Substitutions in a minibinder against a PTS IIA component

The target is the N-acetylgalactosamine- and galactosamine-specific IIA component of the PTS system from Lactobacillaceae.

Target sequence: MNDKINVIVSGHGKFATGMQGALHLLTKIPDTFQFVDFEEGLSDDDLRKKFQAILNEHAGEQILFFTDLLGGTPYKVAAEFAVKSDNTELVAGCNLGSLLETIYMQFDSASALADALVTYTKSGIDKFSMDTATTSDNNTNDFADGI

Starting binder sequence: SEEEEVERLERLFEEFIEKFRQQGESSRSNLFLAEIGLAAIKRAKENPKAKINLEAMREEASILGKALASQ

Modelled complex:
Amino acid sequence: MNDKINVIVSGHGKFATGMQGALHLLTKIPDTFQFVDFEEGLSDDDLRKKFQAILNEHAGEQILFFTDLLGGTPYKVAAEFAVKSDNTELVAGCNLGSLLETIYMQFDSASALADALVTYTKSGIDKFSMDTATTSDNNTNDFADGI
Amino acid sequence: SEEEEVERLERLFEEFIEKFRQQGESSRSNLFLAEIGLAAIKRAKENPKAKINLEAMREEASILGKALASQ
């Protein structure tokens, strides 16, 4: 059984290495994580070659692409790889929280990881509200709930 | 067993959170990391297609334990 899932974080500019820098500040990054920037001056073909080089180094292992923007160039290039192989998955909307949580987890497959990342990424998105700021630990609400 | 170790790690991370909260702002980053570790344990329990990465969690526990001891 192959338990190793290689995560390729990619995005526009220094998105990927920016995420790498934030993760490095907070925790030890597993060697199963790769960070590939789509910087100014790179073509789609340049990015494709970078992804292919990583996949060649990890032949037979499962791959998850985690990109910044749905429908952006990193996403579209990664999709070319995902459609060719059942062991390759693609998720867009990368955020720091989902990366942090999943570093401490093991998943049965890249597909299971992809489903989890969608859920965990969304759970890290919220609008500040007084209801969110009010805990129910004491089962009280300090705001006037009746006038 | 693996289940016993997960329960031990969960209790340990709960203790980290309690102790780092008592230390206030000087432990804010360590508190955040402890909270993330506990969240990962709970998510692994909720997801039948996942489990905690014990090697990664032990390493994080060691880092946080050293941080607590150096206070």

All structures and binding outcomes here are computed predictions, and none comes from an experiment.

Is L33E/K49E/K51M likely to gain or lose affinity against the starting design, our first reference? Binder L33 touches target L26, while binder K49 and K51 pair backbones with target D108 and Q106 and touch A112 and Q106, respectively. It is likely to lose affinity, so the reference stays. The backbone bonds survive, but E33 only grazes target L26, M51 stops packing against Q106, and E49 lies near target D115. Lost packing and repulsion between the acids may both contribute.

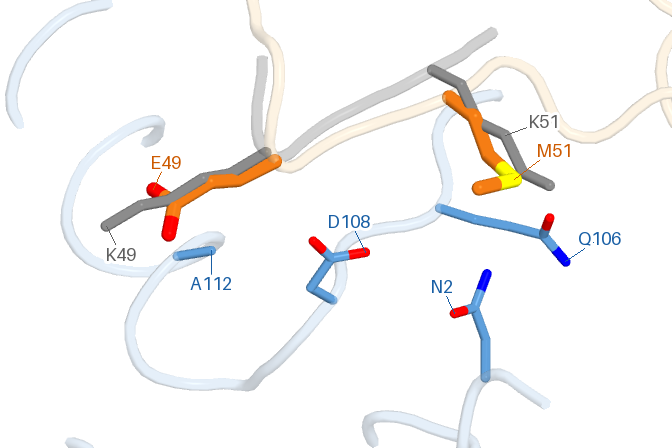
K49E and K51M near target Q106, D108 and A112, with old side chains gray, new ones orange and target residues blue. Only one of the repeated predictions is pictured each time, with dashes for its possible hydrogen bonds; the text goes by what most predictions agree on, which may be fewer bonds.

Does A40W, replacing a small helix 2 residue that rests against target Y104, raise binding? It doesn't; predicted binding drops sharply, and the mutant is set aside. No reliable bound arrangement emerges, probably because tryptophan cannot fit where alanine sits.

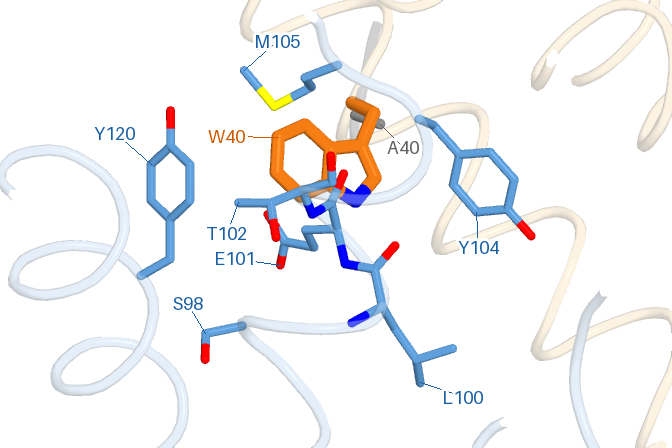
A40W laid onto the reference pose, near target E101, Y104 and M105.

Does binding rise after A39Q, at a helix 2 alanine that only brushes target E101? Yes, it is predicted to rise, and this mutant becomes the reference. Q39 lies against target E101 and hydrogen-bonds to it, suggesting that a longer polar side chain bridges a gap. Binder R28 also picks up a contact with target I147.

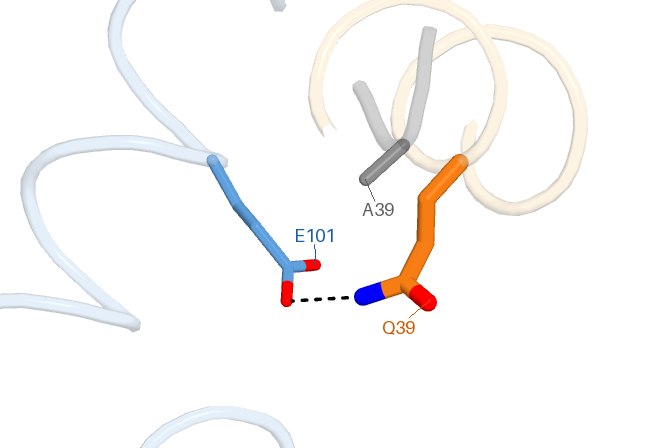
A39Q beside target E101.

Say we put F16Y into helix 1, where F16 has no lasting target contact. Gain, loss, or no real change? No real change is predicted, so F16 stays. Tyrosine makes no lasting contact either, and binder R28 leaves target I147 at no apparent cost.

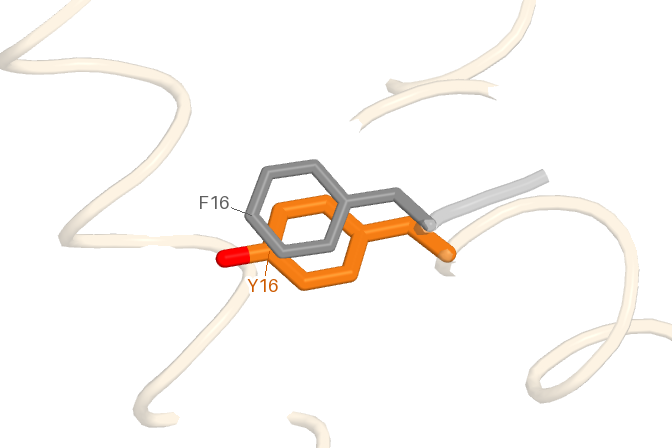
F16Y, with no target residue close enough to draw.

Is E60K likely to gain or lose affinity, given that E60 in helix 3 hydrogen-bonds to target T27 and Y104 and leans on the tyrosine? Likely neither; affinity probably holds, and E60 stays. Lysine keeps both Y104 interactions and trades T27 for the backbone of target L26, which may compensate. Binder R28 and A40 lose their packing contacts.

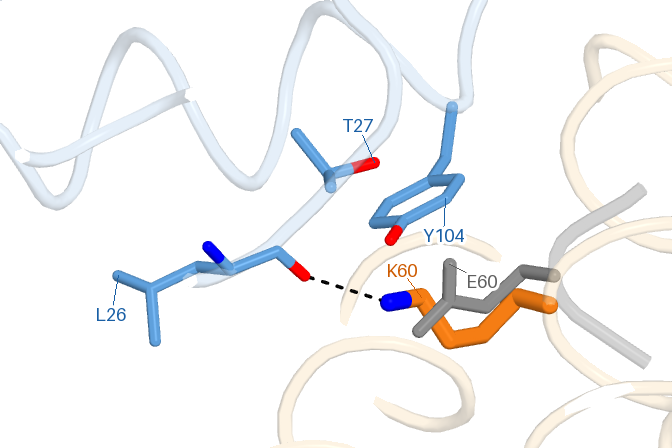
E60K near target L26, T27 and Y104.

Does I52V raise binding, when I52 in the binder's strand only skims target Y104, M105 and Q106? It does in the prediction, and V52 joins Q39 in the reference. Valine itself makes little contact, but neighboring N53 gains a hydrogen bond to the backbone of target I103, while binder R28 leaves target I147. The smaller side chain may let the adjoining loop settle against the target.

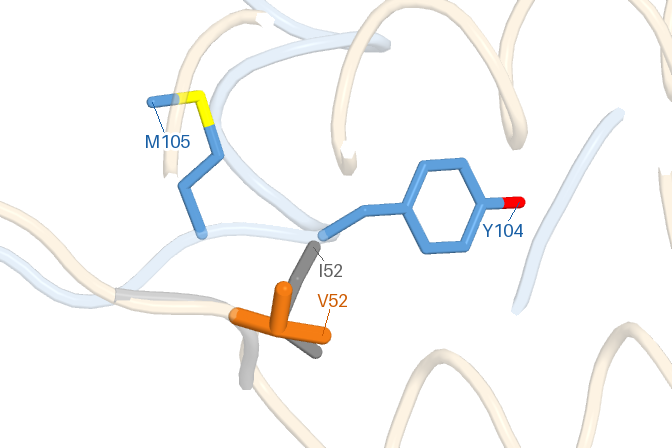
I52V near target Y104 and M105.

Does binding rise after E60K in this new reference, where E60 packs against and hydrogen-bonds to target Y104? No, modelled binding stays flat, and E60 remains. Lysine keeps the packing but bonds to the backbone of target L26 instead, apparently an even exchange.

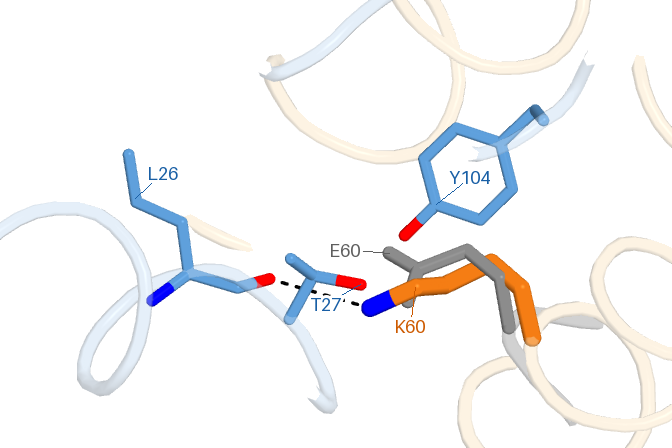
E60K beside target L26, T27 and Y104.

Say we build E25N/A44L/K49H. Binder loop residue E25 has no stable contact, A44 in helix 2 grazes target M105, and K49 meets target D108 and A112. Gain, loss, or no real change? A large predicted loss, so none is kept. N25 stays free, L44 presses on target M105, and H49 keeps its backbone bond while shifting its packing from A112 to D108. Binder Q39 bonds to target E101 again. These contacts do not explain the loss, though crowding by leucine is possible.

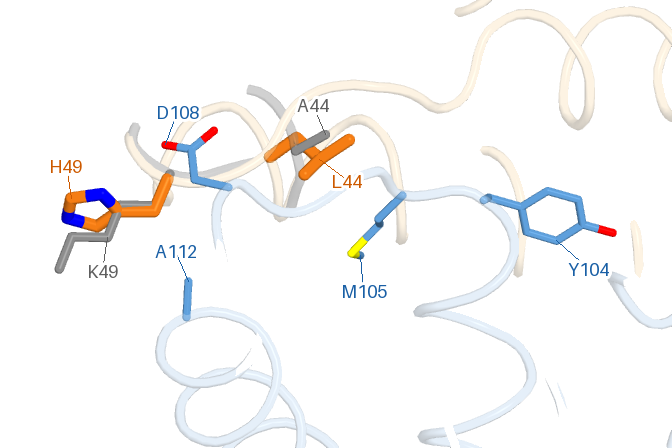
K49H and A44L near target M105, D108 and A112.

Is R21I/N53E/E60R likely to gain or lose affinity? Binder R21 in helix 1 has no steady partner, N53 bonds to the backbones of target I103 and Y104, and E60 bonds to Y104. It is likely to lose affinity, and the reference stands. I21 remains unengaged, R60 adds a bond to the backbone of target L26, and E53 exchanges the I103 bond for one to target Q106. Glutamate lacks asparagine's amide donor, which could matter, but the substitutions are not separated.

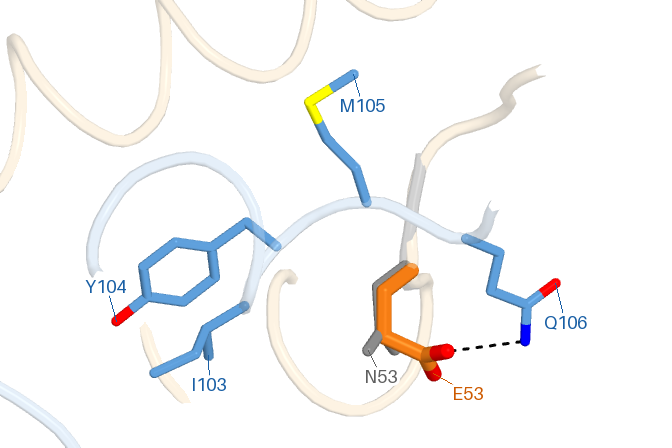
N53E near target I103, Y104, M105 and Q106.

Does G24H/I36W/R43Y raise binding? Binder G24 lies in a loop without stable contacts, while I36 in helix 2 nestles against target L100, E101 and Y104. Binder R43 forms a salt bridge with target E101, bonds to S123 and touches M105 and Y120. It doesn't; computed binding falls steeply, and the mutant is discarded. No dependable pose is found. Excess bulk at 36 and the missing salt bridge are both plausible causes.

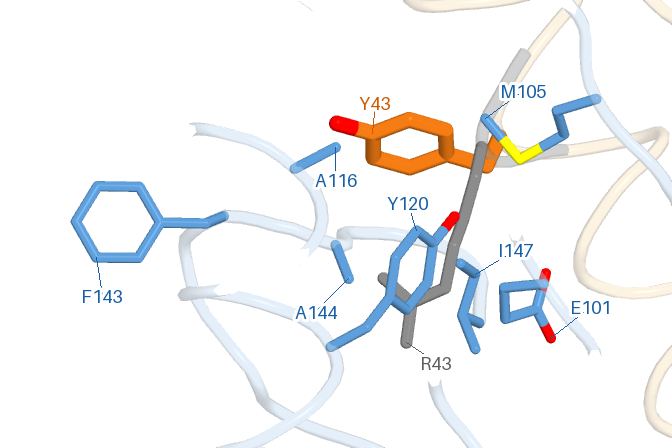
R43Y near target E101, M105 and Y120.

Does binding rise after E25S, at a loop position with no steady target partner? No, it is predicted to stay flat, so E25 remains. Serine finds no partner either, which probably explains the indifference.

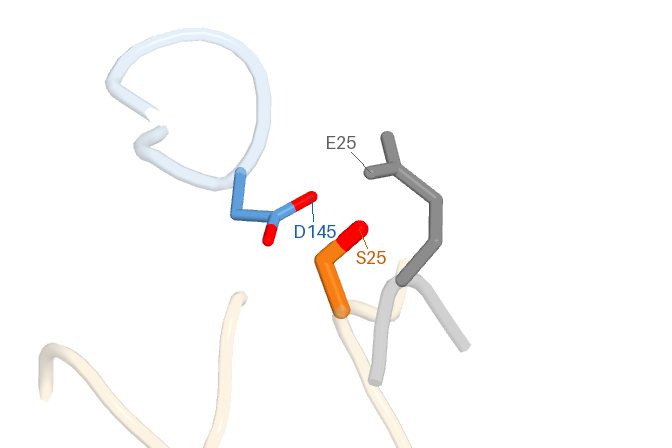
E25S near target D145, with the old binder laid onto the new pose.

Say we introduce I36V/G37L/E59R. Binder I36 touches target L100, E101 and Y104, its neighbor G37 has no lasting contact, and E59 in helix 3 rests against target K28. Gain, loss, or no real change? A predicted gain, and all three enter the reference. V36 and R59 keep the same partners, while L37 now reaches target Y104. Binder F32 gains packing with target L100 and binder E60 bonds to target T27, as binder L33 loosens from L26. Leucine may help by covering the tyrosine ring and stabilizing the helix, though its share is not isolated.

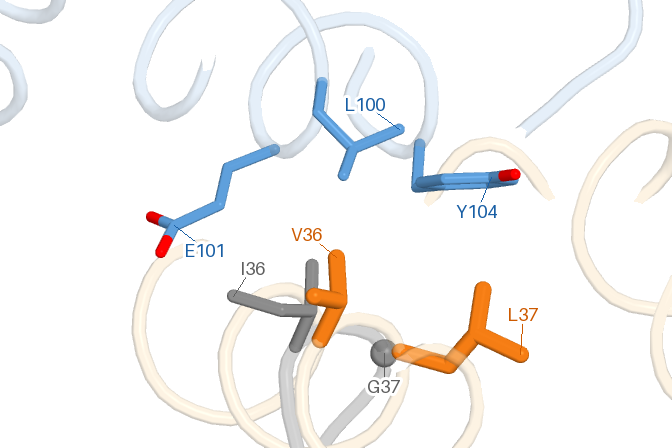
I36V and G37L near target L100, E101 and Y104.

Is L33K likely to gain or lose affinity, now that L33 in helix 2 only brushes target L26 and Y104? Likely neither; affinity probably holds, and L33 stays. Lysine bonds to the L26 backbone and lies along Y104. Those gains may be offset as binder R59 nears the like charge of target K28 and binder E60 loses its bond to T27.

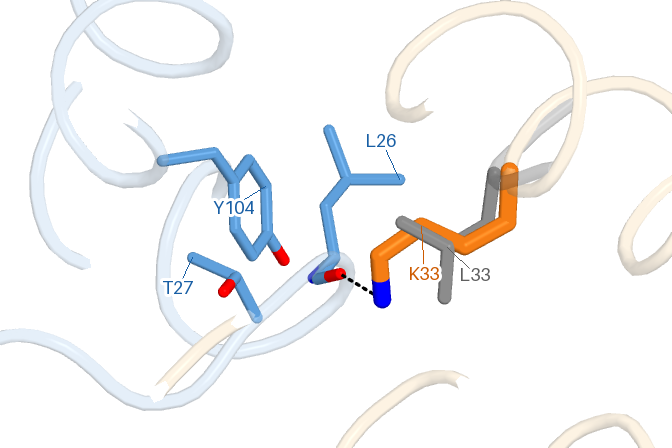
L33K near target L26, T27 and Y104.

Does E60L, replacing the glutamate bonded to target T27 and Y104, raise binding? It doesn't; predicted binding is far lower, and E60 is retained. Leucine still touches Y104 but makes neither hydrogen bond, and binder N53 loses its hold on target I103 and M105. Hydrophobic contact alone seems insufficient at this polar spot.

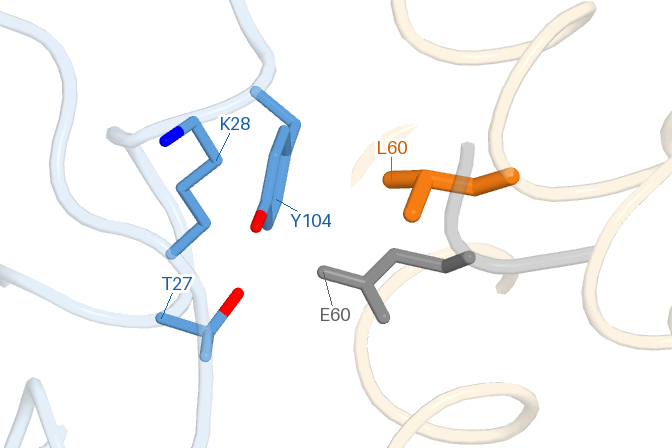
E60L near target T27, K28 and Y104.

Does binding rise after F32I/L37A/A44L in helix 2, where F32 touches target L100, L37 covers Y104 and A44 grazes M105? No, it is predicted to fall a long way, and the reference is unchanged. I32 loses steady contact and A37 scarcely reaches Y104, although L44 meets M105 and binder L33 meets target L26 and L100. Thinner hydrophobic cover at 32 and 37 may be responsible, but A44L, shared with an earlier large loss, is also suspect.

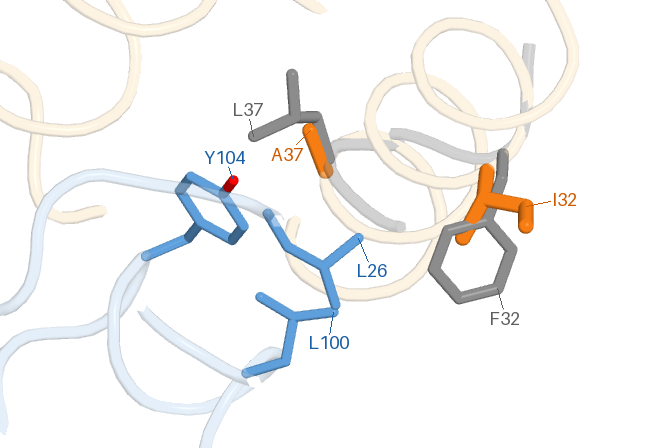
F32I and L37A near target L26, L100 and Y104.

Say we make K42R at a helix 2 position without lasting target contact. Gain, loss, or no real change? No real change is expected, and K42 stays. Arginine is similarly unengaged. Binder E60 loses its bond to target T27, suggesting that this bond alone is dispensable.

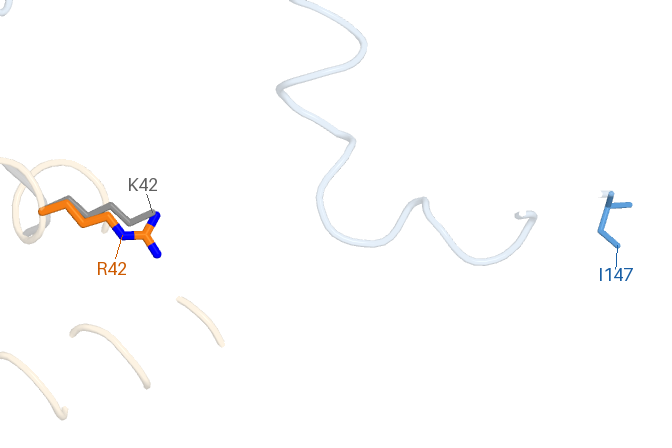
K42R with target I147.

Is E60H likely to gain or lose affinity, given E60's bonds to target T27 and Y104? It is likely to lose affinity, so glutamate stays. Histidine keeps the Y104 bond and packing but misses T27, and binder V36 slips off Y104. Since lysine is tolerated here, a long, flexible, charged side chain may matter more than any one bond.

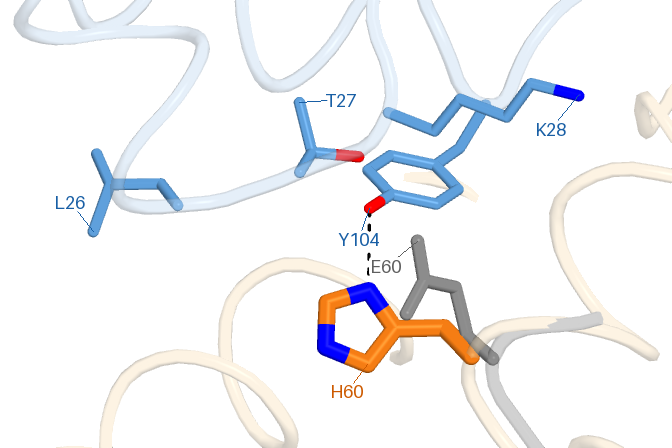
E60H near target L26, T27, K28 and Y104.

Does K42G/K49H/K51Q raise binding? Binder K42 has no steady partner, while K49 and K51 pair backbones with target D108 and Q106 and touch A112 and Q106. It doesn't; modelled binding is flat, and none is kept. Both backbone bonds persist, while the earlier packing gives way to H49 resting on target D108 and Q51 hydrogen-bonding to it. The pairing probably tolerates these changes because it runs through the main chain.

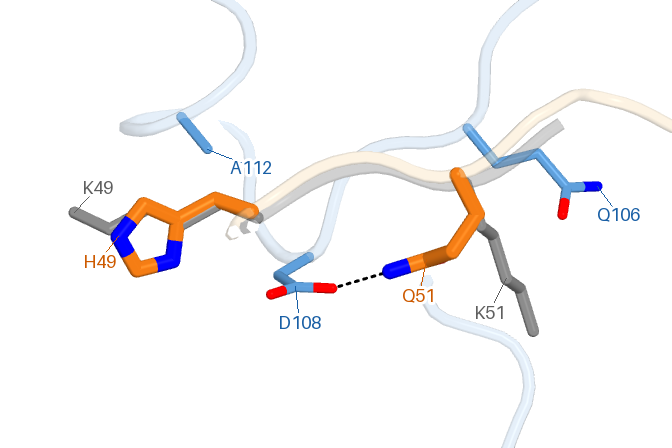
K49H and K51Q near target Q106, D108 and A112.

The best design overall carries I36V/G37L/A39Q/I52V/E59R. It is predicted to bind far better than the start, with a confidently modelled interface.

Final binder sequence: SEEEEVERLERLFEEFIEKFRQQGESSRSNLFLAEVLLQAIKRAKENPKAKVNLEAMRREASILGKALASQ

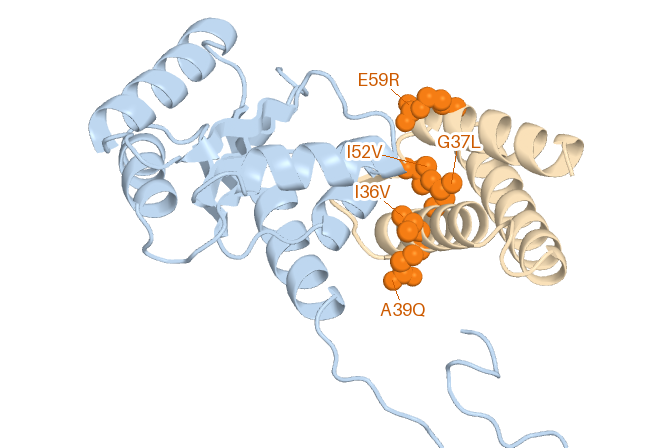
The final complex, with the target pale blue, the binder pale orange and side chains that differ from the start as orange spheres.

The predictions favor a binder that surrounds target Y104 with small and medium hydrophobic side chains, here V36, L37 and A56, while F32 and V36 cover target L100. They favor keeping binder R43, which pairs with target E101 and S123, and the backbone bonds from binder 49, 51 and 53 to target D108, Q106 and Y104. Valine suits binder position 52, beside an asparagine that can reach the backbone of target I103. Glutamine at 39 helps when introduced, although its bond to target E101 is not a steady feature of the final interface. Binder position 60 does best with a long, charged hydrogen-bonding residue, either glutamate or, in the earlier references, lysine.

The predictions argue against tryptophan at binder position 40 and leucine or histidine at 60. With less certainty, because these come only in combinations, they also discourage extra bulk at 36 or 44, trimming 32 or 37, replacing R43, and acidic residues at 33, 49 or 53.